Student: The target is an ArsR family transcriptional regulator from Kiloniella, possibly just one domain of it: MKIDNFDKAILRLLQENSRLKSDSIAEQVGLSATACQRRIKRLRDMGAIEREIAVINPDLSTHQLTLIVQVVIERCHAEMLDRLTAQFLAEPEIQQCYNVTGAFDFLLIVTAENMTSYDRFTKRVFFDNPAIQEFTTTVVMENVKRGLELPI

The starting minibinder is: MSKKLGKYISAPMYRKEDGSQEVKPKDVDAFEVFKKFGITKKEFDELVAKAEKEAAEVKKEEDIHLEMFAILTLAELAKNLIKEKKKKQ

Predicted complex (target, then binder):
Amino acid sequence: MKIDNFDKAILRLLQENSRLKSDSIAEQVGLSATACQRRIKRLRDMGAIEREIAVINPDLSTHQLTLIVQVVIERCHAEMLDRLTAQFLAEPEIQQCYNVTGAFDFLLIVTAENMTSYDRFTKRVFFDNPAIQEFTTTVVMENVKRGLELPI
Amino acid sequence: MSKKLGKYISAPMYRKEDGSQEVKPKDVDAFEVFKKFGITKKEFDELVAKAEKEAAEVKKEEDIHLEMFAILTLAELAKNLIKEKKKKQ
Repeated sequence: MKIDNFDKAILRLLQENSRLKSDSIAEQVGLSATACQRRIKRLRDMGAIEREIAVINPDLSTHQLTLIVQVVIERCHAEMLDRLTAQFLAEPEIQQCYNVTGAFDFLLIVTAENMTSYDRFTKRVFFDNPAIQEFTTTVVMENVKRGLELPI
Repeated sequence: MSKKLGKYISAPMYRKEDGSQEVKPKDVDAFEVFKKFGITKKEFDELVAKAEKEAAEVKKEEDIHLEMFAILTLAELAKNLIKEKKKKQ
């Protein structure tokens, strides 16, 4: 996937505010409006812009509790691991899931309405799943930084 | 419960060979962790009492999770207190 310096400047602006008009972007990066529109369309079509989403004010969410969960899996068959991964992908409470190096196997970012709902979630997803040997929950005290921007 | 509650800040749940689950103890002083967020000893003791009350109100059908619930509830209550303090600034 090849992009030039104009493409990079466009992407930097769109990462900060994807509602910027193509005319405004064109002015800032030094392109004609038409050239900028074509580049933005190409960047979307080629997948350089993976997706575009609205970032909701977290105060509006019913899930005000955020937990970081470290999961250690049992030594098990690949079939059980595949089923576990598919389950994690399907769970709406699991906002993020990373397979990691180190002393545990997965790092999950989980959101829940309250501790009672989290308790039920752990029973459904962790305790009832024999592929999971251990999980450790910590509570997020503050969202110090939570962004998706990538340096380009 | 209250003596153990003050010693944990996370809930490591462990599956034993017989399929049962337990909280794996960690030797960490919860007050020393929460003190870093500006929680006083008086506030911490009040949060422990509140977490114990909330855990006691949870019905017996959740006994295997009761320690996890209490530990994490203490942390949730501390988080809420810190958030309230920041709003007053």

Tutor: None of these binders has been made or tested, so every structure and effect on binding is a prediction.

Student: What does F34->Y do in the binder?

Tutor: It is predicted to be helpful. F34, in the first helix, rests against the target's M141, while tyrosine only grazes it. Elsewhere, the binder's D63 gains a backbone hydrogen bond with the target's K123. The benefit may be indirect, since the contact at position 34 doesn't explain it. This candidate becomes the parent sequence.

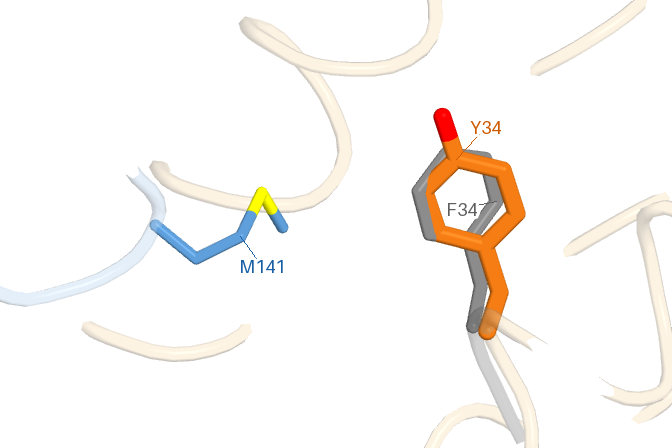
F34->Y beside the target's M141, with the old side chain gray, the new one orange and target residues blue. Only one of the repeated predictions is pictured each time, with dashes for its possible hydrogen bonds; some don't hold up in repeat predictions, and the text doesn't count them.

Student: What about I64->R?

Tutor: Predicted affinity falls. The binder's I64 sits in a loop and leans on the target's D119. Arginine might seem a natural partner for an aspartate, but this candidate has no reliable modelled placement on the target. Perhaps the loop needs a compact, nonpolar side chain here. We keep isoleucine.

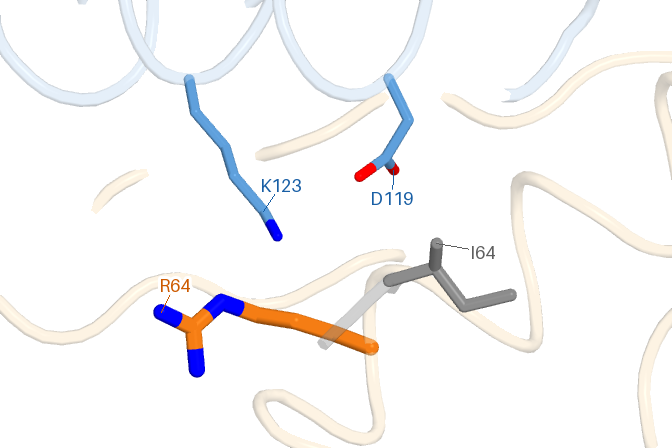
I64->R, overlaid on the parent sequence's pose, near the target's D119 and K123.

Student: How does L72->A fare?

Tutor: That mutation is expected to reduce affinity. From the binder's third helix, L72 reaches the target's M115, Y118, T137 and V139, spanning a helix and a strand. With alanine, the binding arrangement becomes uncertain. A lone methyl group probably leaves too much of this largely nonpolar patch uncovered, so leucine stays.

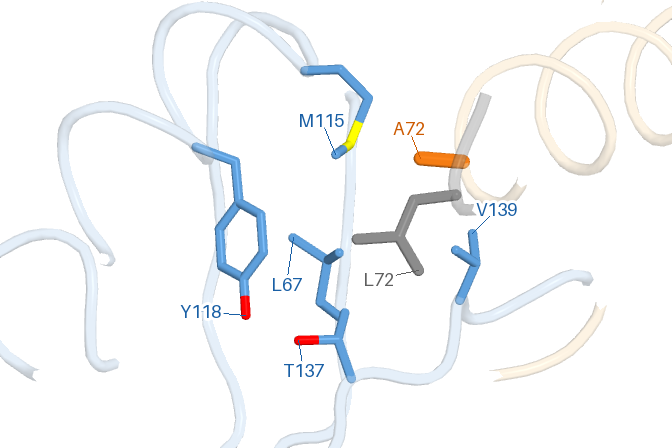
L72->A with the target's L67, M115, Y118, T137 and V139.

Student: And P12->L?

Tutor: It is predicted to be harmless, with no clear gain. In the binder's first strand, proline lies against the target's T136. Leucine keeps that contact and also reaches the target's E134, but a nonpolar group may gain little from touching a charged neighbor. The parent sequence is unchanged.

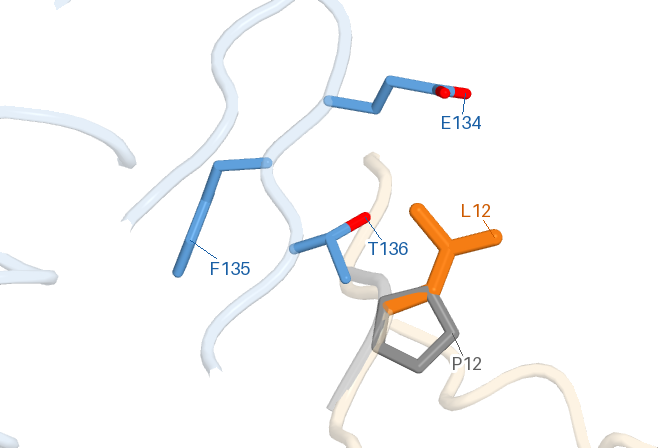
P12->L alongside the target's E134, F135 and T136.

Student: What happens with F69->L?

Tutor: This is predicted to diminish binding. F69, in the binder's third helix, covers the target's M115 and T116, whereas leucine reaches only M115. The binder's H65 also loses its backbone hydrogen bond with the target's D119. The broader ring may seat this region better against the target's helix, and we retain it.

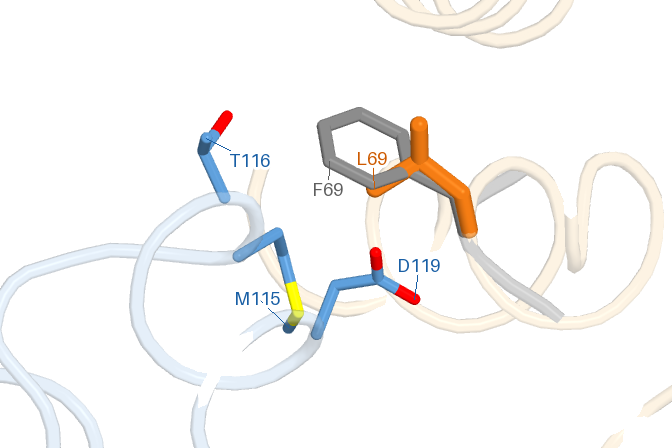
F69->L next to the target's M115, T116 and D119.

Student: Does S10->Q change anything?

Tutor: Predicted affinity stays about level. The binder's S10, in the loop just before the first strand, only brushes the target's T136, T137 and T138. Glutamine makes fuller contact with T136 and T138, but that apparently adds little, so it isn't adopted.

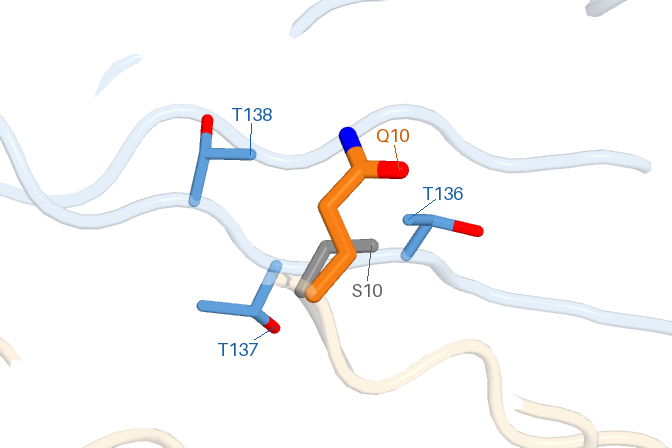
S10->Q beside the target's T136, T137 and T138.

Student: How about A75->H?

Tutor: The mutation is predicted to be harmful. Both residues meet the target's V139 from the binder's third helix, but contacts shift elsewhere. The binder's Q21 and M68 gain interactions with the target's F127, while its A11, D63 and H65 lose backbone hydrogen bonds with the target's T137, K123 and D119, respectively. I infer that the ring is too bulky and displaces the binder. Alanine stays.

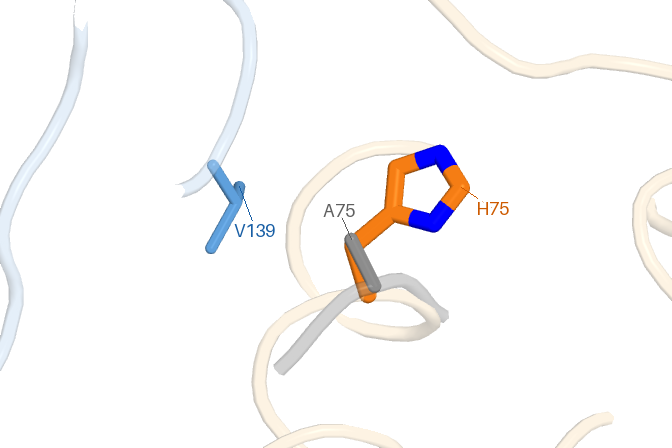
A75->H facing the target's V139.

Student: What does L72->I give?

Tutor: Predicted affinity falls. Isoleucine keeps all four of leucine's partners and adds the target's L65 and L67, while the binder's E76 loses its contact with L65. Touching more residues doesn't guarantee a better fit. Isoleucine branches close to the backbone, which may suit this helix and patch less well. Together with the alanine result, that suggests both size and shape matter, and we keep leucine.

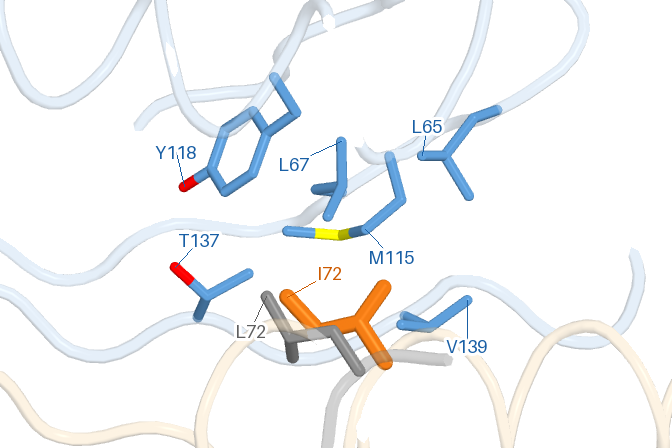
L72->I among the target's L65, L67, M115, Y118, T137 and V139.

Student: And S10->L?

Tutor: It is expected to leave affinity much as it is. Like serine, leucine only skims the target's T136, T137 and T138. The binder's Q21 gains a hydrogen bond to the backbone of the target's F127. Meanwhile, the binder's A11 and D63 lose their backbone hydrogen bonds, and its E62 loses a salt bridge with the target's R120. These shifts have little net effect, and serine remains.

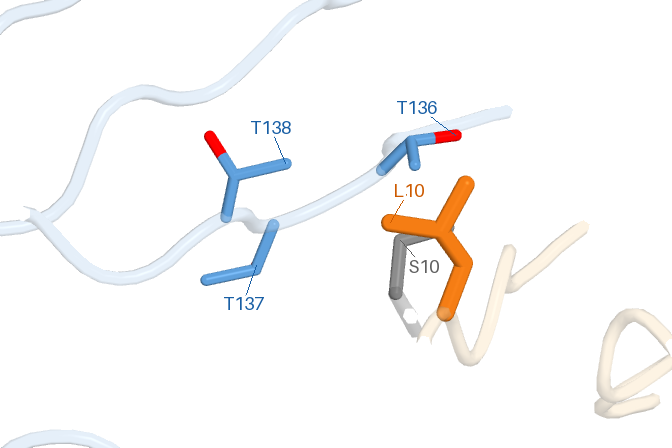
S10->L near the target's T136, T137 and T138.

Student: What about S10->Y?

Tutor: This is predicted to be harmless too. Tyrosine settles against the target's T136. The gains and losses seen with leucine recur, and the binder's K83 adds a hydrogen bond to the target's Q64. Polar, aliphatic and aromatic side chains all perform similarly, suggesting that position 10 is peripheral. The parent sequence stands.

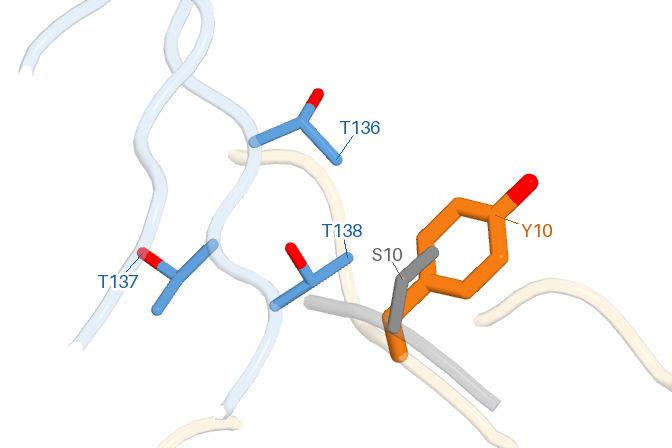
S10->Y with the target's T136, T137 and T138.

Student: What is the effect of M13->T?

Tutor: Predicted affinity hardly moves. Both residues, in the binder's first strand, contact the target's F127 and F135 and form a backbone-to-backbone hydrogen bond with F135. Such strand pairing needs no particular side-chain group, which may be why the smaller threonine suffices. With nothing gained, we keep methionine.

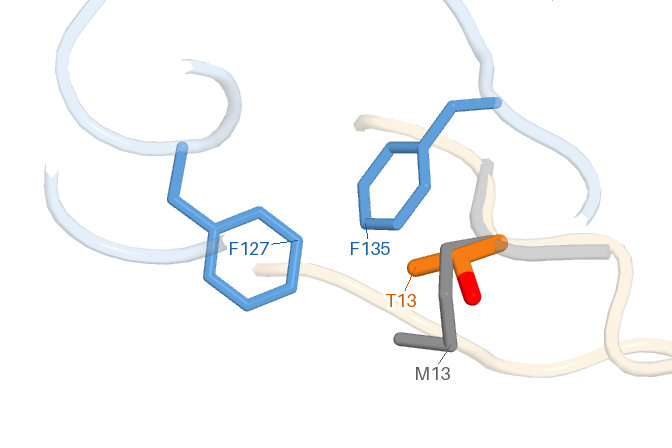
M13->T against the target's F127 and F135.

Student: How does E76->D do?

Tutor: It is expected to enhance affinity. Glutamate, in the binder's third helix, touches the target's L65 and M115, while the shorter aspartate touches only L65. The charge is the same, so one possibility is that drawing a carboxylate away from the nonpolar M115 is favorable, though the contacts alone can't establish that. The parent sequence now carries F34->Y + E76->D.

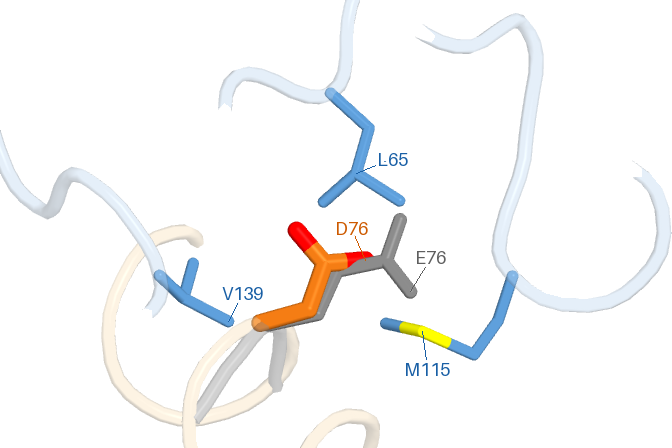
E76->D near the target's L65, M115 and V139.

Student: What does L72->A do in this parent sequence?

Tutor: Predicted affinity falls sharply. Leucine still bridges the target's M115, Y118, T137 and V139, and without it there is again no dependable modelled complex. Seeing this in both backgrounds supports the idea that L72 anchors the helix, so it stays.

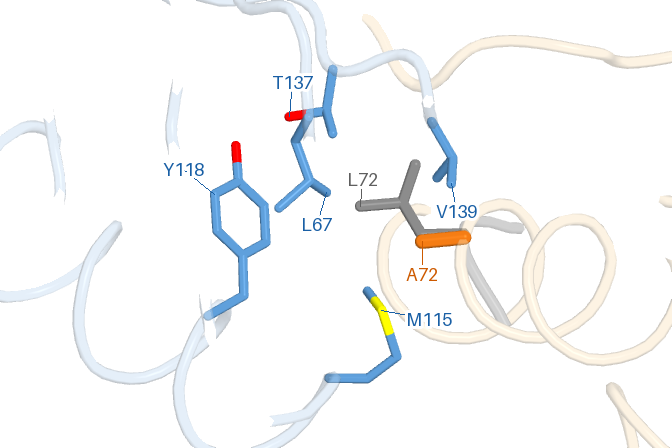
L72->A in the D76 background, with the target's L67, M115, Y118, T137 and V139.

Student: And D63->N?

Tutor: The swap is predicted to be harmless. Asparagine preserves this binder loop's backbone hydrogen bond with the target's K123, so the negative charge appears dispensable. The binder's F69 slips off the target's T116 without evident cost, which suggests that this contact alone doesn't explain the F69->L result. We keep aspartate.

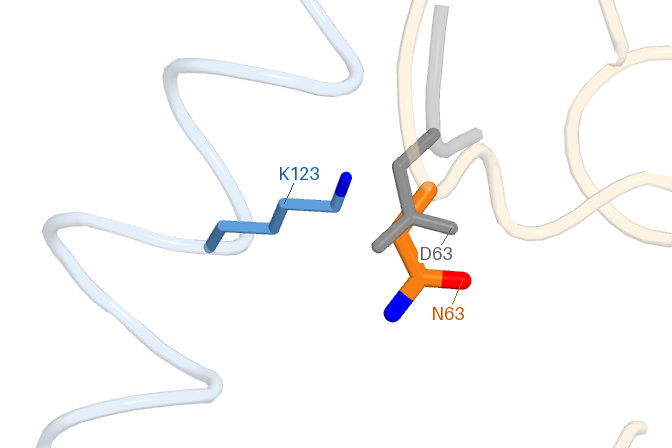
D63->N beside the target's K123.

Student: What happens with Y34->E?

Tutor: It is predicted to diminish binding greatly. Tyrosine touches the target's M141 only lightly, and glutamate makes no lasting contact with the target. So faint a contact hardly accounts for so large a drop. Since phenylalanine and tyrosine both do better, a ring here may support the binder's own fold, or a charge may be unwelcome near M141. Tyrosine is retained.

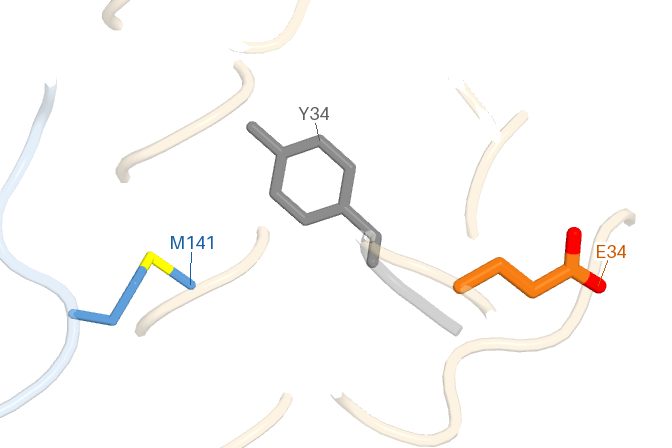
Y34->E near the target's M141.

Student: How about A11->K?

Tutor: That is expected to reduce affinity. In the binder's first strand, A11 pairs backbone to backbone with the target's T137. Lysine loses that bond and only brushes the target's F135 and T136. The binder's P12 also comes away from the target's T136, and its M68 from the target's D119 and T122. S10->L and S10->Y lost the same bond without a net penalty, so the wider disruption, perhaps from crowding, is the likelier cause. Alanine stays.

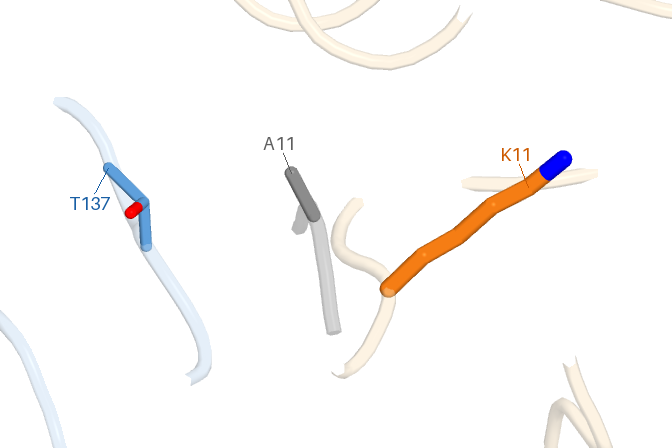
A11->K next to the target's T137.

Student: What does K24->R do?

Tutor: Predicted affinity is essentially unchanged. K24, in a binder loop, forms a salt bridge with the target's E134, whereas arginine finds no consistent partner despite having the same charge. The bridge probably contributes little, as is common when water competes for charged groups. The parent sequence keeps lysine.

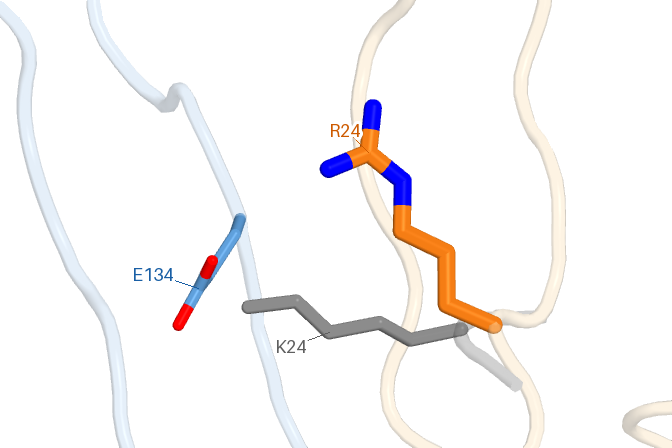
K24->R with the target's E134.

Student: And Q21->F?

Tutor: This is predicted to boost binding substantially. Glutamine, in the binder's second strand, rests on the target's F127. Phenylalanine keeps that contact and extends to the target's I132, Q133 and F135. The binder's R15 also gains contact with the target's Q133, while its F69 loses the target's T116. The ring probably fills a hydrophobic patch that the polar amide covered poorly. This mutation is carried forward.

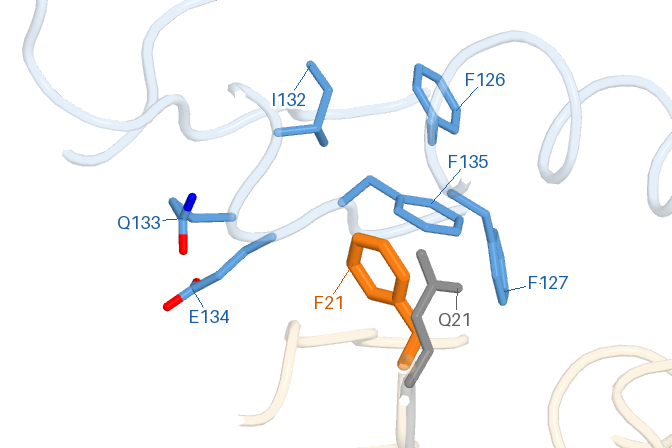
Q21->F among the target's F126, F127, I132, Q133, E134 and F135.

Student: Which candidate is best overall?

Tutor: The one with Q21->F + F34->Y + E76->D. Its predicted affinity is far above that of the starting binder, and its interface is modelled with confidence: MSKKLGKYISAPMYRKEDGSFEVKPKDVDAFEVYKKFGITKKEFDELVAKAEKEAAEVKKEEDIHLEMFAILTLADLAKNLIKEKKKKQ

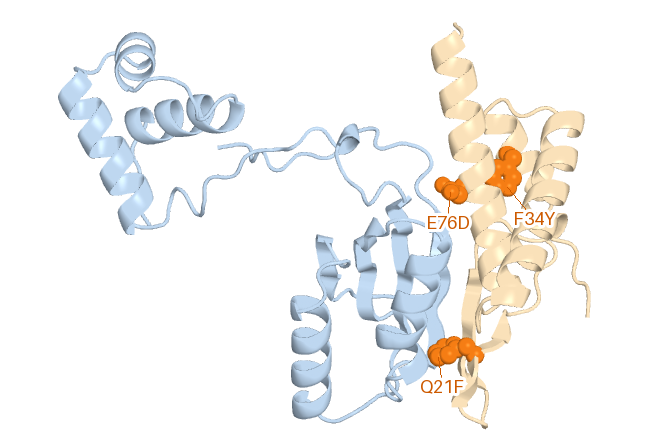
The whole final complex, with the target pale blue, the binder pale orange and the side chains that differ from the start shown as orange spheres.

Student: So what does this target want from a binder?

Tutor: The predictions favor good coverage of two largely nonpolar patches. One, around the target's F127, I132 and F135, suits an aromatic ring at binder position 21. The other, around the target's M115, Y118 and V139, suits leucine at binder position 72, flanked by phenylalanine at 69, a small alanine at 75 and aspartate rather than glutamate at 76. They also favor isoleucine over arginine at binder position 64, and an aromatic at 34, preferably tyrosine, which joins the binder's F37 against the target's M141 in the final model.

The binder's A11 and M13 pair their backbones with the target's T137 and F135, and position 11 appears to need a small side chain. The binder's R15 hydrogen-bonds to the backbone of the target's F126, F127, N129 and I132, though no candidate tests its importance. Binder positions 10, 12, 13, 24 and 63 tolerate the substitutions tried, without benefit.

The predictions argue against shrinking L72 or branching it near the backbone, trading F69 for leucine, adding bulk at 11 or 75, and placing glutamate at 34. They favor side chains whose shape and polarity match the target's surface over those that merely touch more of it.